# Swaps in a minibinder against glutamyl-tRNA amidotransferase

The target is glutamyl-tRNA amidotransferase from Alphaproteobacteria.

Target sequence: MKEKINKDLKDSMLNANKTMTMTLRLVMAAIKDREIIERGKKIDNPLDDSSIIEVLSKMVKQRVESAEIYKANGRVELAEKENEEIDIIRNYMPKQLSEEETVDAITQSIQSTNSSDIKDMGKIMSELKSNYSGQIDFSLAGKLVKEMLTEQKI

Starting binder sequence: GRREIIQRLLDLQADFRHTRMNHKYFIYTGLAETDEGRAAAAEFKSVRRQLGDHMRANGLDRLLPILN

Backbone model:
């Protein structure tokens, strides 16, 4: 994944695609920031693709929030620029599940793990991470899993 | 007015985020001492200065730590 991003960065420079070049430089720098943090925590393993997808997911989330702020303050051009960067970054991410698709994935995980209450949340979240890494907002998914396990007891 | 202060703050913050990461890119790739790497550093430092000056001029000093 990192190699493809770097190759596409080099290609964008040769094609004089300024928006692509700038965005992919931001991506490469963010990946390196995470690599430095991992070494500072004495984790010496290279970043795997799932960690890179987490970096990309965070970058998209920040840009969505920024675009909302820019629109609220009449800065439409800044919001559109954020959206262009989001589109570029998402090309390297797996397809994102909608909320409806996320609920379906959680339902399948509850069934496949034979889960019935909150003590099983760890099994469900682990399976979701294994099957849908970078496709699900795991903060939201955790909330939904908790709600669904609580409601099943009613 | 206050609207113009906020709009310029948002413009400078967007520029700060982009120029900071672009500068880091050239550091991380070992290209800081190229013409382009030095230009990225200069642009970042210029934007950081402008953002700090805007904050101080408008009573926003509590935000200055974000420049670190």
């Amino acid at each position: 994944m990192k190699e493809k991003i770097n190759k596409d960065l080099k290609d964008s420079m040769l094609n004089a695609n300024k928006t692509m070049t700038m965005t992919l430089r931001l991506v490469m720098a963010a990946i390196k920031d995470r690599e430095i943090i991992e070494r500072g925590k004495k984790i010496d393993n290279p970043l795997d693709d799932s960690s890179i997808i987490e970096v990309l997911s965070k970058m998209v989330k920040q840009r969505v929030e920024s675009a909302e702020i820019y629109k609220a303050n009449g800065r439409v051009e800044l919001a559109e620029k954020e959206n262009e960067e989001i589109d570029i970054i998402r090309n390297y991410m797996p397809k994102q599940l909608s909320e409806e698709e996320t609920v379906d994935a959680i339902t399948q995980s509850i069934q496949s793990t034979n889960s019935s209450d909150i003590k099983d949340m760890g099994k469900i979240m682990s399976e979701l991470k294994s099957n849908y890494s970078g496709q699900i907002d795991f903060s939201l998914a955790g909330k939904l899993v908790k709600e669904m396990l609580t409601e099943q007891k009613i | 007015g206050r609207r113009e202060i906020i709009q310029r703050l948002l413009d400078l913050q967007a520029d700060f985020r982009h120029t900071r990461m672009n500068h880091k890119y050239f550091i991380y790739t070992g290209l800081a001492e190229t013409d382009e790497g030095r230009a990225a550093a200069a642009e970042f430092k210029s934007v950081r200065r402008q953002l700090g000056d805007h904050m101080r001029a408008n009573g926003l000093d509590r935000l200055l730590p974000i420049l670190n």

Every structure and outcome here is a computed prediction, not a laboratory measurement.

## Trial 1: K24->T

Is the binder swap K24->T a help, a hindrance or neither for predicted binding?

Prediction: A major hindrance. Binder K24, on helix 1, forms a salt bridge with target D33. With threonine there, the binder cannot be placed reliably on the target, probably because a short, neutral side chain cannot replace that charge pair. The starting sequence remains the working design.

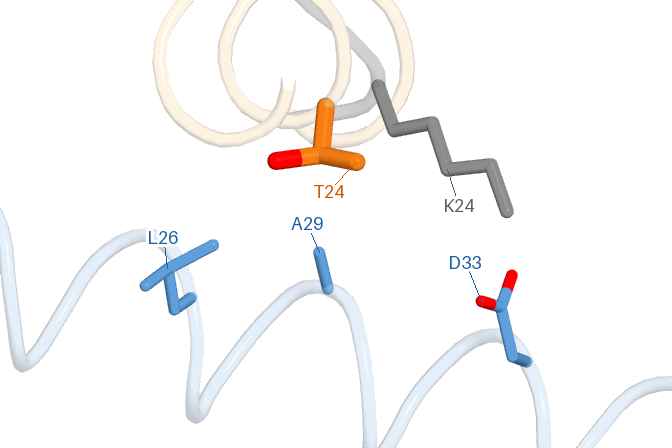
K24->T beside target L26, A29 and D33, with the old side chain gray, the new one orange and target residues blue. Throughout, dashed lines are the polar contacts of just the one model drawn; the text goes by what most predictions agree on, which may be fewer bonds.

## Trial 2: Q7->Y and Q13->E

Do Q7->Y and Q13->E improve modelled binding, or are they a liability?

Prediction: They improve it, and both join the working design. On helix 1, Y7 rests against target R75 as glutamine does, adding hydrogen bonds to the target G74 backbone and from its own backbone to R75. Q13 has no steady partner, whereas E13 hydrogen-bonds to target Y70, as binder R17 now does too. Either swap could account for the gain.

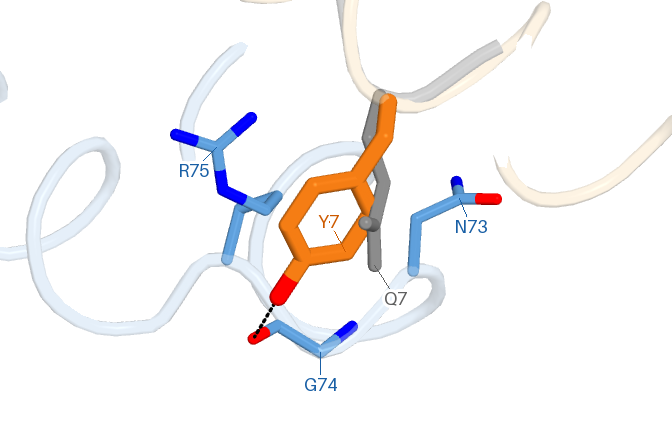
Q7->Y with target N73, G74 and R75.

## Trial 3: D11->Q and K24->I

What is the expected effect of D11->Q and K24->I?

Prediction: They are expected to diminish binding sharply and are dropped. Binder D11 pairs with target R75, though it also lies near the like-charged target E77, and K24 pairs with target D33. The variant has no dependable pose, plausibly because both salt bridges lose their binder charge.

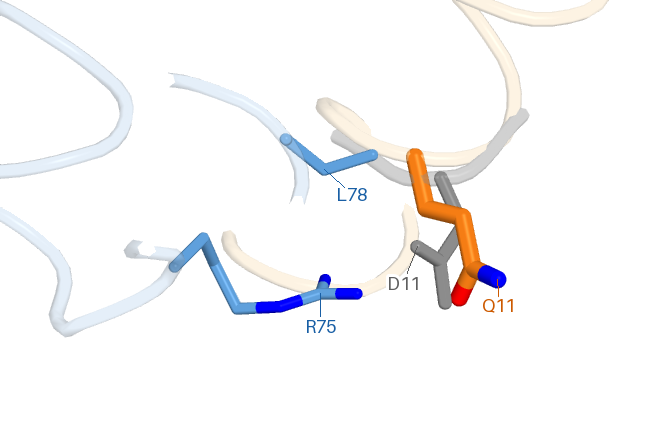
D11->Q with target R75 and L78, the variant overlaid on the earlier pose.

## Trial 4: I6->T and N22->I

Are I6->T and N22->I predicted to help, hinder or do neither?

Prediction: Neither, really, so the working design stands. I22 extends the asparagine's packing on target M22 to target R25 and L26, while T6 gives up a faint touch on target N73. Binder Y7 picks up N73 but loses its backbone hydrogen bond to target R75, and binder L10 leaves target Y70 and N73. Gains and losses may cancel.

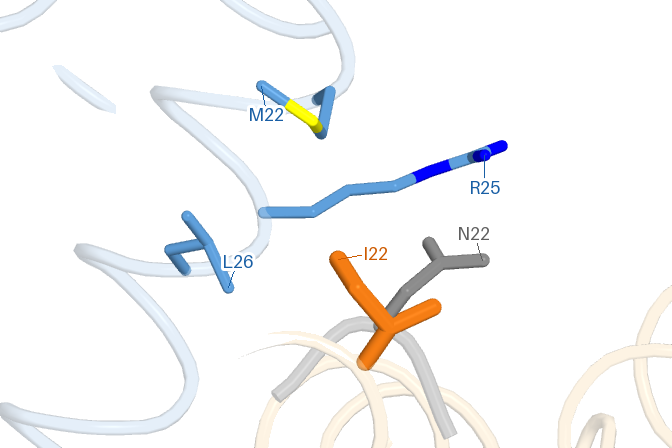
N22->I with target M22, R25 and L26.

## Trial 5: D61->N

Does D61->N improve predicted binding, or is it a liability?

Prediction: It is neutral and is not kept. This position on binder helix 3 has no lasting target contact with either side chain, which likely explains why its charge matters little.

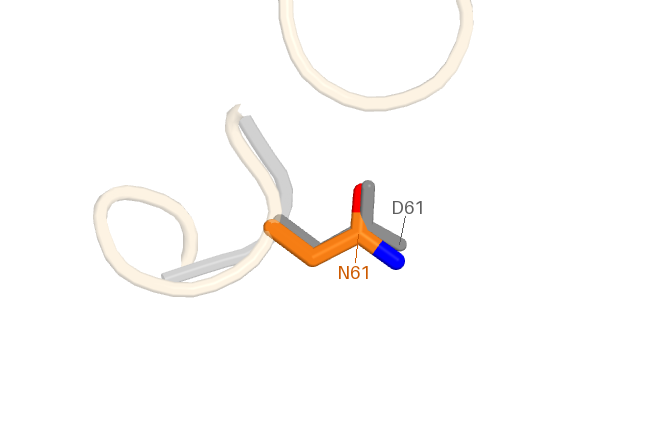
D61->N, with no target residue near enough to draw.

## Trial 6: Y25->W and Y28->K

How are Y25->W and Y28->K expected to affect binding?

Prediction: They are expected to weaken it greatly, so both helix 1 tyrosines stay. Binder Y25 lies against target L9, R25 and M28. Binder Y28 covers target A29, K32, D33 and I36 and hydrogen-bonds to D33. The variant finds no convincing placement. Tryptophan may be too bulky, or lysine may be a poor substitute for a broad ring.

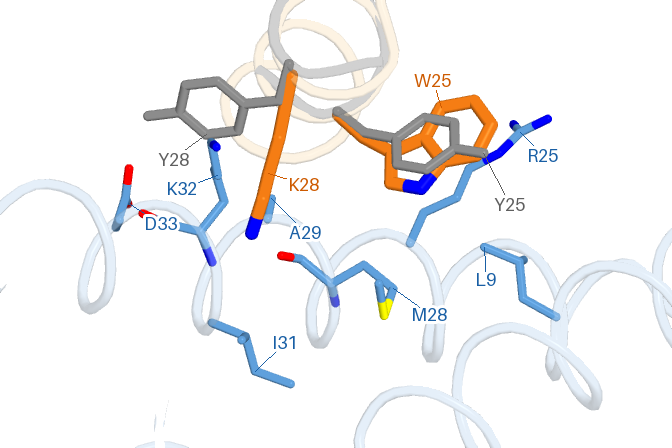
Y25->W and Y28->K overlaid on the earlier pose, with target residues including L9, R25, M28, K32 and D33.

## Trial 7: L10->H

What is the computed verdict on L10->H: help, hindrance or neither?

Prediction: Neither, and leucine stays. On helix 1, L10 contacts target Y70 and N73, whereas histidine meets target S66, I69 and Y70 and hydrogen-bonds to S66. Binder Y7 shifts from target R75 to N73, and binder E13 loses its bond to Y70. This looks like an even exchange.

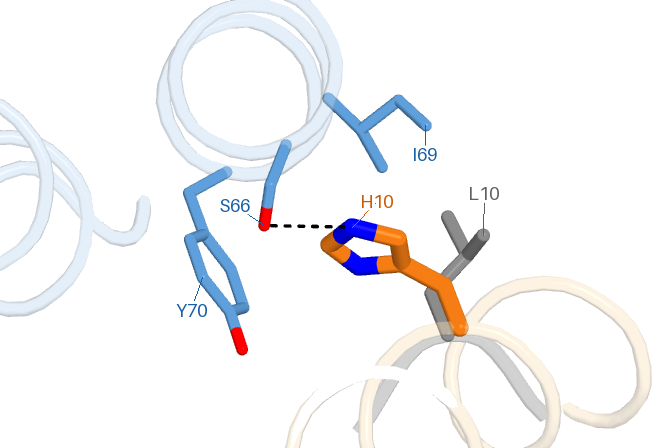
L10->H with target S66, I69 and Y70, the old binder overlaid on the new pose.

## Trial 8: D11->A and E13->P

Do D11->A and E13->P strengthen modelled binding, or work against it?

Prediction: They work strongly against it and are discarded. A11 trades the salt bridge with target R75 for a faint touch on target Y70. P13 cannot hydrogen-bond to Y70, binder R17 loses its bond there too, and binder Y7 loses its backbone bond to R75. Proline may also distort helix 1, but the swaps' effects cannot be separated.

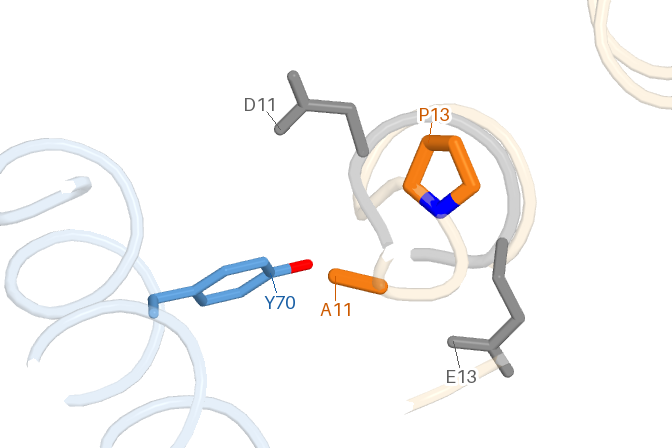
D11->A and E13->P with target Y70, the old binder overlaid on the new pose.

## Trial 9: L10->F and K24->M

What effect on binding is expected from L10->F and K24->M?

Prediction: Binding is expected to weaken, and neither swap is kept. F10 retains the leucine's contacts with target Y70 and N73 and adds target I69 and R75. M24 loses the salt bridge to target D33 and finds no other steady partner. That loss may outweigh the broader packing.

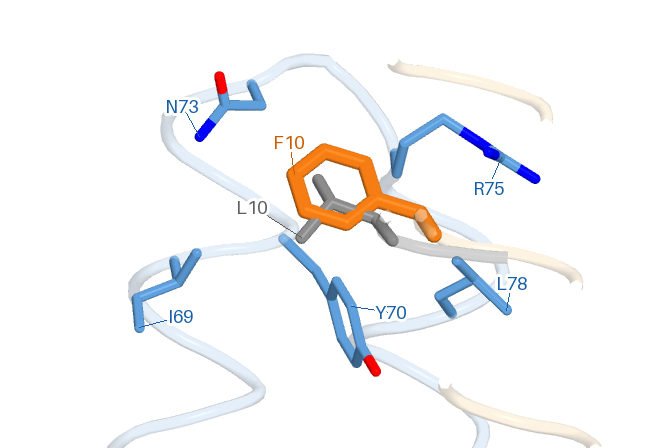
L10->F with target I69, Y70, N73, R75 and L78.

## Trial 10: K24->L and Y28->R

Do K24->L and Y28->R count as a help, a hindrance or neither for predicted binding?

Prediction: A hindrance, so the working design is unchanged. L24 rests on target A29 instead of pairing with target D33. R28 forms its own salt bridge to D33 and still meets target K32 and I36, but lacks the tyrosine's contact with A29. Relocating the positive charge apparently does not make up for losing the lysine and the ring.

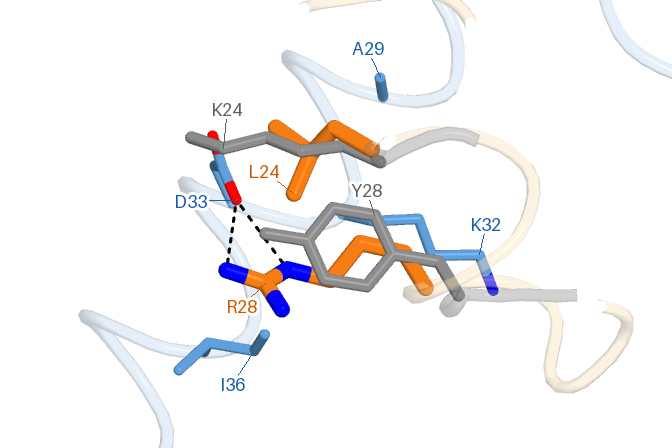
K24->L and Y28->R with target A29, K32, D33 and I36.

## Trial 11: E36->M

Is E36->M an improvement in modelled binding, or a liability?

Prediction: Neither; it is neutral, and glutamate stays. E36, on binder helix 2, forms a salt bridge with target R25, which methionine only grazes. This charge pair therefore seems to contribute little.

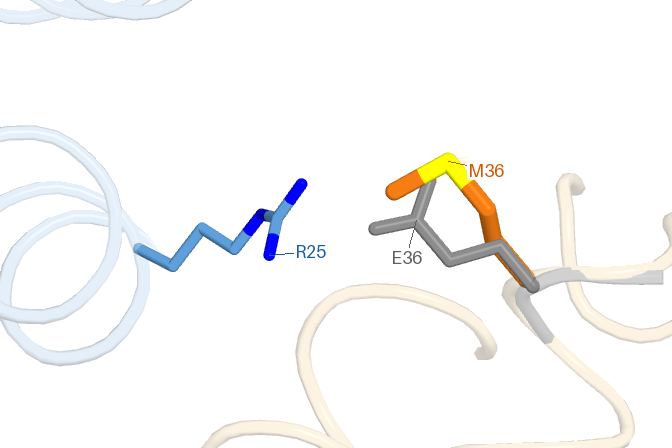
E36->M with target R25.

## Trial 12: I6->Y

What is I6->Y expected to do to binding?

Prediction: It is expected to diminish binding and is set aside. Early in helix 1, I6 brushes target N73. Tyrosine skims target I69 instead, and binder L10 loses its packing against N73. The larger ring may disturb its neighbour while gaining little itself.

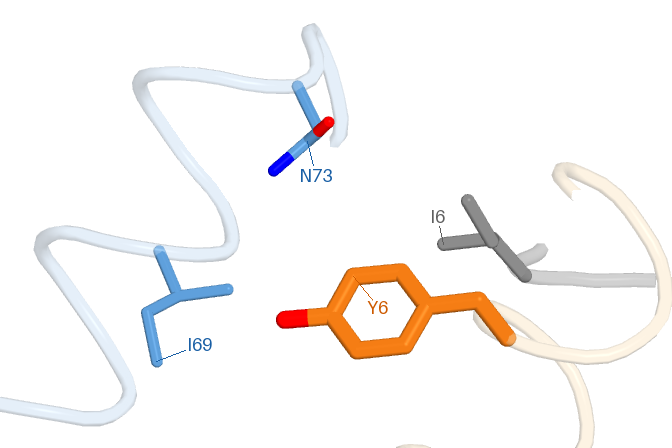
I6->Y with target I69 and N73.

## Trial 13: Y7->Q and T19->S

Would Y7->Q and T19->S help predicted binding, hinder it or do neither?

Prediction: They help, and both enter the working design. The restored glutamine still lies against target R75, and a hydrogen bond to the target N73 backbone replaces the tyrosine's bonds to target G74 and R75. Position 19, also on helix 1, has no steady target contact before or after. The contacts do not clearly explain the gain or show which swap supplies it.

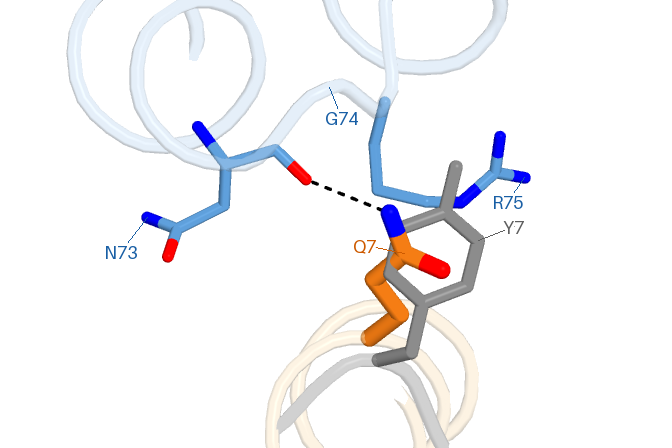
Y7->Q with target N73, G74 and R75.

## Trial 14: F26->M and E36->N

Do F26->M and E36->N improve computed binding, or are they a liability?

Prediction: They are a serious liability and are dropped. Both original residues engage target R25, F26 by packing from helix 1 and E36 through its charge. Without them, no reliable complex emerges. The tolerance for E36->M casts suspicion on losing the ring, although asparagine could behave differently at position 36.

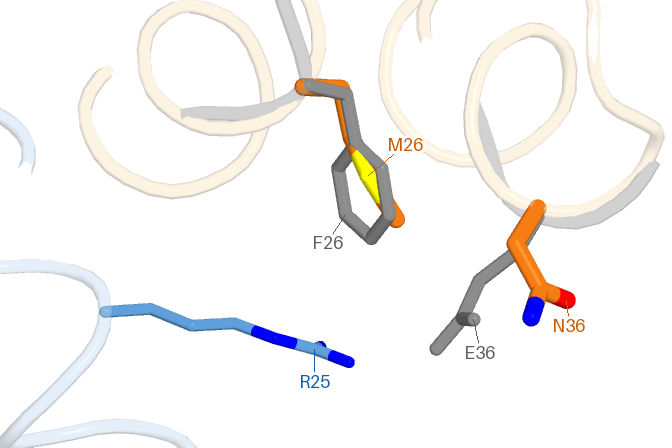
F26->M and E36->N with target R25, the variant overlaid on the earlier pose.

## Trial 15: E13->K

What is the expected effect of E13->K on binding?

Prediction: It is expected to diminish binding greatly, so E13 stays. The hydrogen bonds from binder E13 and R17 to target Y70 both disappear, though binder K24 gains packing against target D33. Positions 13 and 17 are about one helical turn apart, so glutamate may hold the arginine in place while lysine repels it.

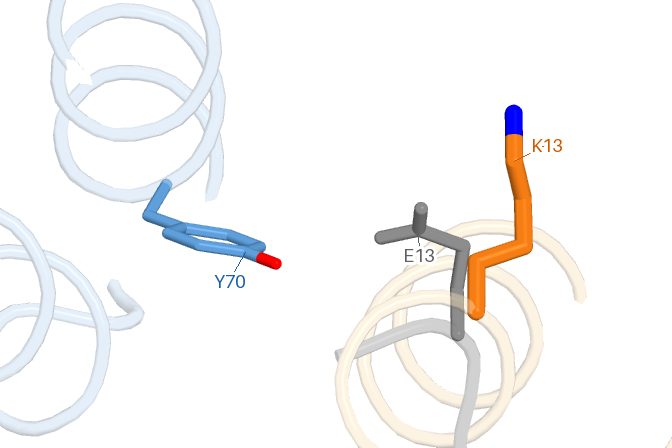
E13->K with target Y70.

## Trial 16: L10->R and K24->R

Are L10->R and K24->R a help, a hindrance or neither for modelled binding?

Prediction: A large hindrance, and neither is carried forward. R24 preserves the salt bridge to target D33. R10 keeps the leucine's contact with target I69 but loses target Y70 and N73. Hydrogen bonds from binder Q7 to N73 and binder E13 to Y70 also vanish, although binder R17 escapes the like charge of target R63. The losses cluster around position 10, which suggests, without proving, that the trouble lies there.

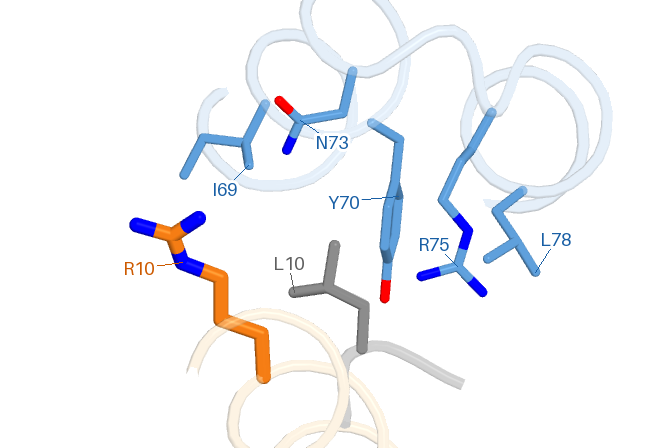
L10->R with target I69, Y70, N73, R75 and L78.

## Trial 17: Y25->L and Y28->M

Do Y25->L and Y28->M benefit predicted binding, or harm it?

Prediction: They harm it severely, and the working design keeps its tyrosines. The variant has no trustworthy pose. Leucine and methionine are hydrophobic but probably cannot match the rings' coverage of target L9 and the helix from target R25 to I36. Methionine also lacks a hydroxyl to offer target D33.

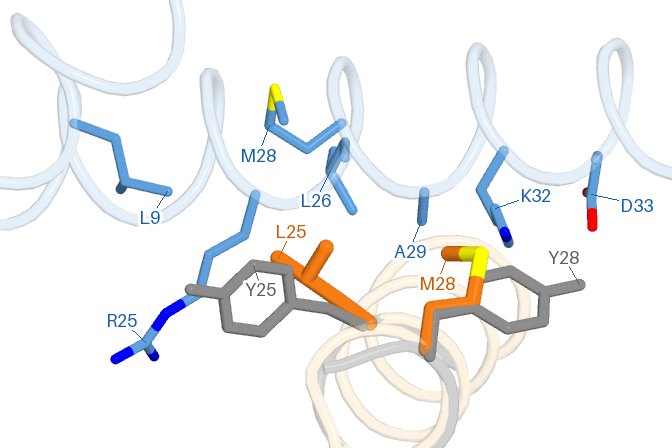
Y25->L and Y28->M overlaid on the earlier pose, with target residues including L9, R25, A29, K32 and D33.

## Trial 18: A14->Y

How is A14->Y expected to affect binding?

Prediction: It is expected to enhance binding and joins the working design. Midway along helix 1, alanine only just reaches target Y70 and L78. Tyrosine packs against both, extends to target K81 and E82, and hydrogen-bonds to target E85. It seems to fill unused space with a ring while bringing a hydroxyl to an acidic partner.

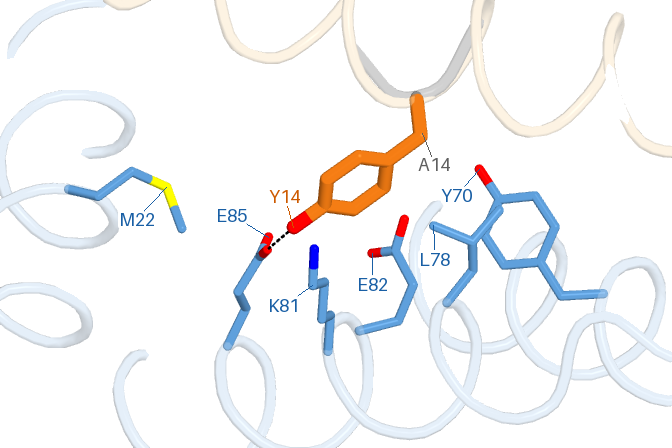
A14->Y with target M22, Y70, L78, K81, E82 and E85.

## The resulting design

The best design overall comes from trial 18 and differs from the start by Q13->E, A14->Y and T19->S, with position 7 back at glutamine. It is predicted to bind far better than the starting design, and its interface is modelled with confidence.

Final binder sequence: GRREIIQRLLDLEYDFRHSRMNHKYFIYTGLAETDEGRAAAAEFKSVRRQLGDHMRANGLDRLLPILN

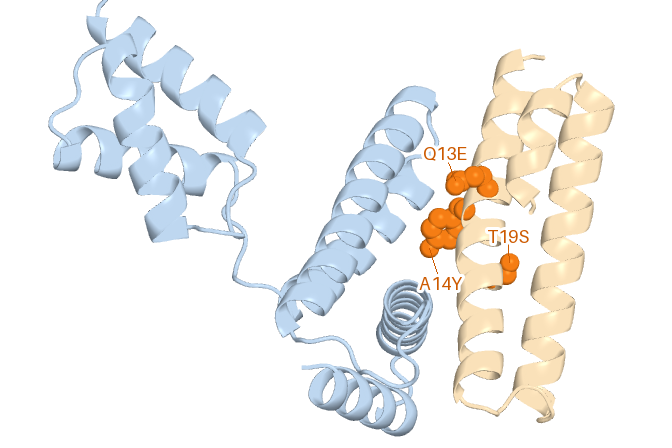
The whole final complex, with the target pale blue, the binder pale orange and side chains that differ from the start as orange spheres.

## What does this target want from a binder?

The predictions favor a binder whose helix 1 spans two target patches. Around target Y70, they favor glutamate at binder position 13, with both E13 and binder R17 hydrogen-bonding to Y70, and tyrosine at 14 reaching target E85. Binder Q7, L10 and D11 complete this patch with a hydrogen bond, packing and a salt bridge to target R75. Histidine is tolerated at 10.

Along target R25 to I36, the predictions favor lysine at binder position 24, opposite target D33, and the aromatic binder residues Y25, F26 and Y28. Support for those rings comes only from paired swaps. The charges on binder E36 and D61 appear dispensable.

The clearest things to avoid are threonine at binder position 24, lysine at 13 and tyrosine at 6, each of which lowers predicted binding on its own. Every variant lacking the charge at 11 or 24 also fares worse, and paired swaps argue for caution with proline at 13 and arginine at 10.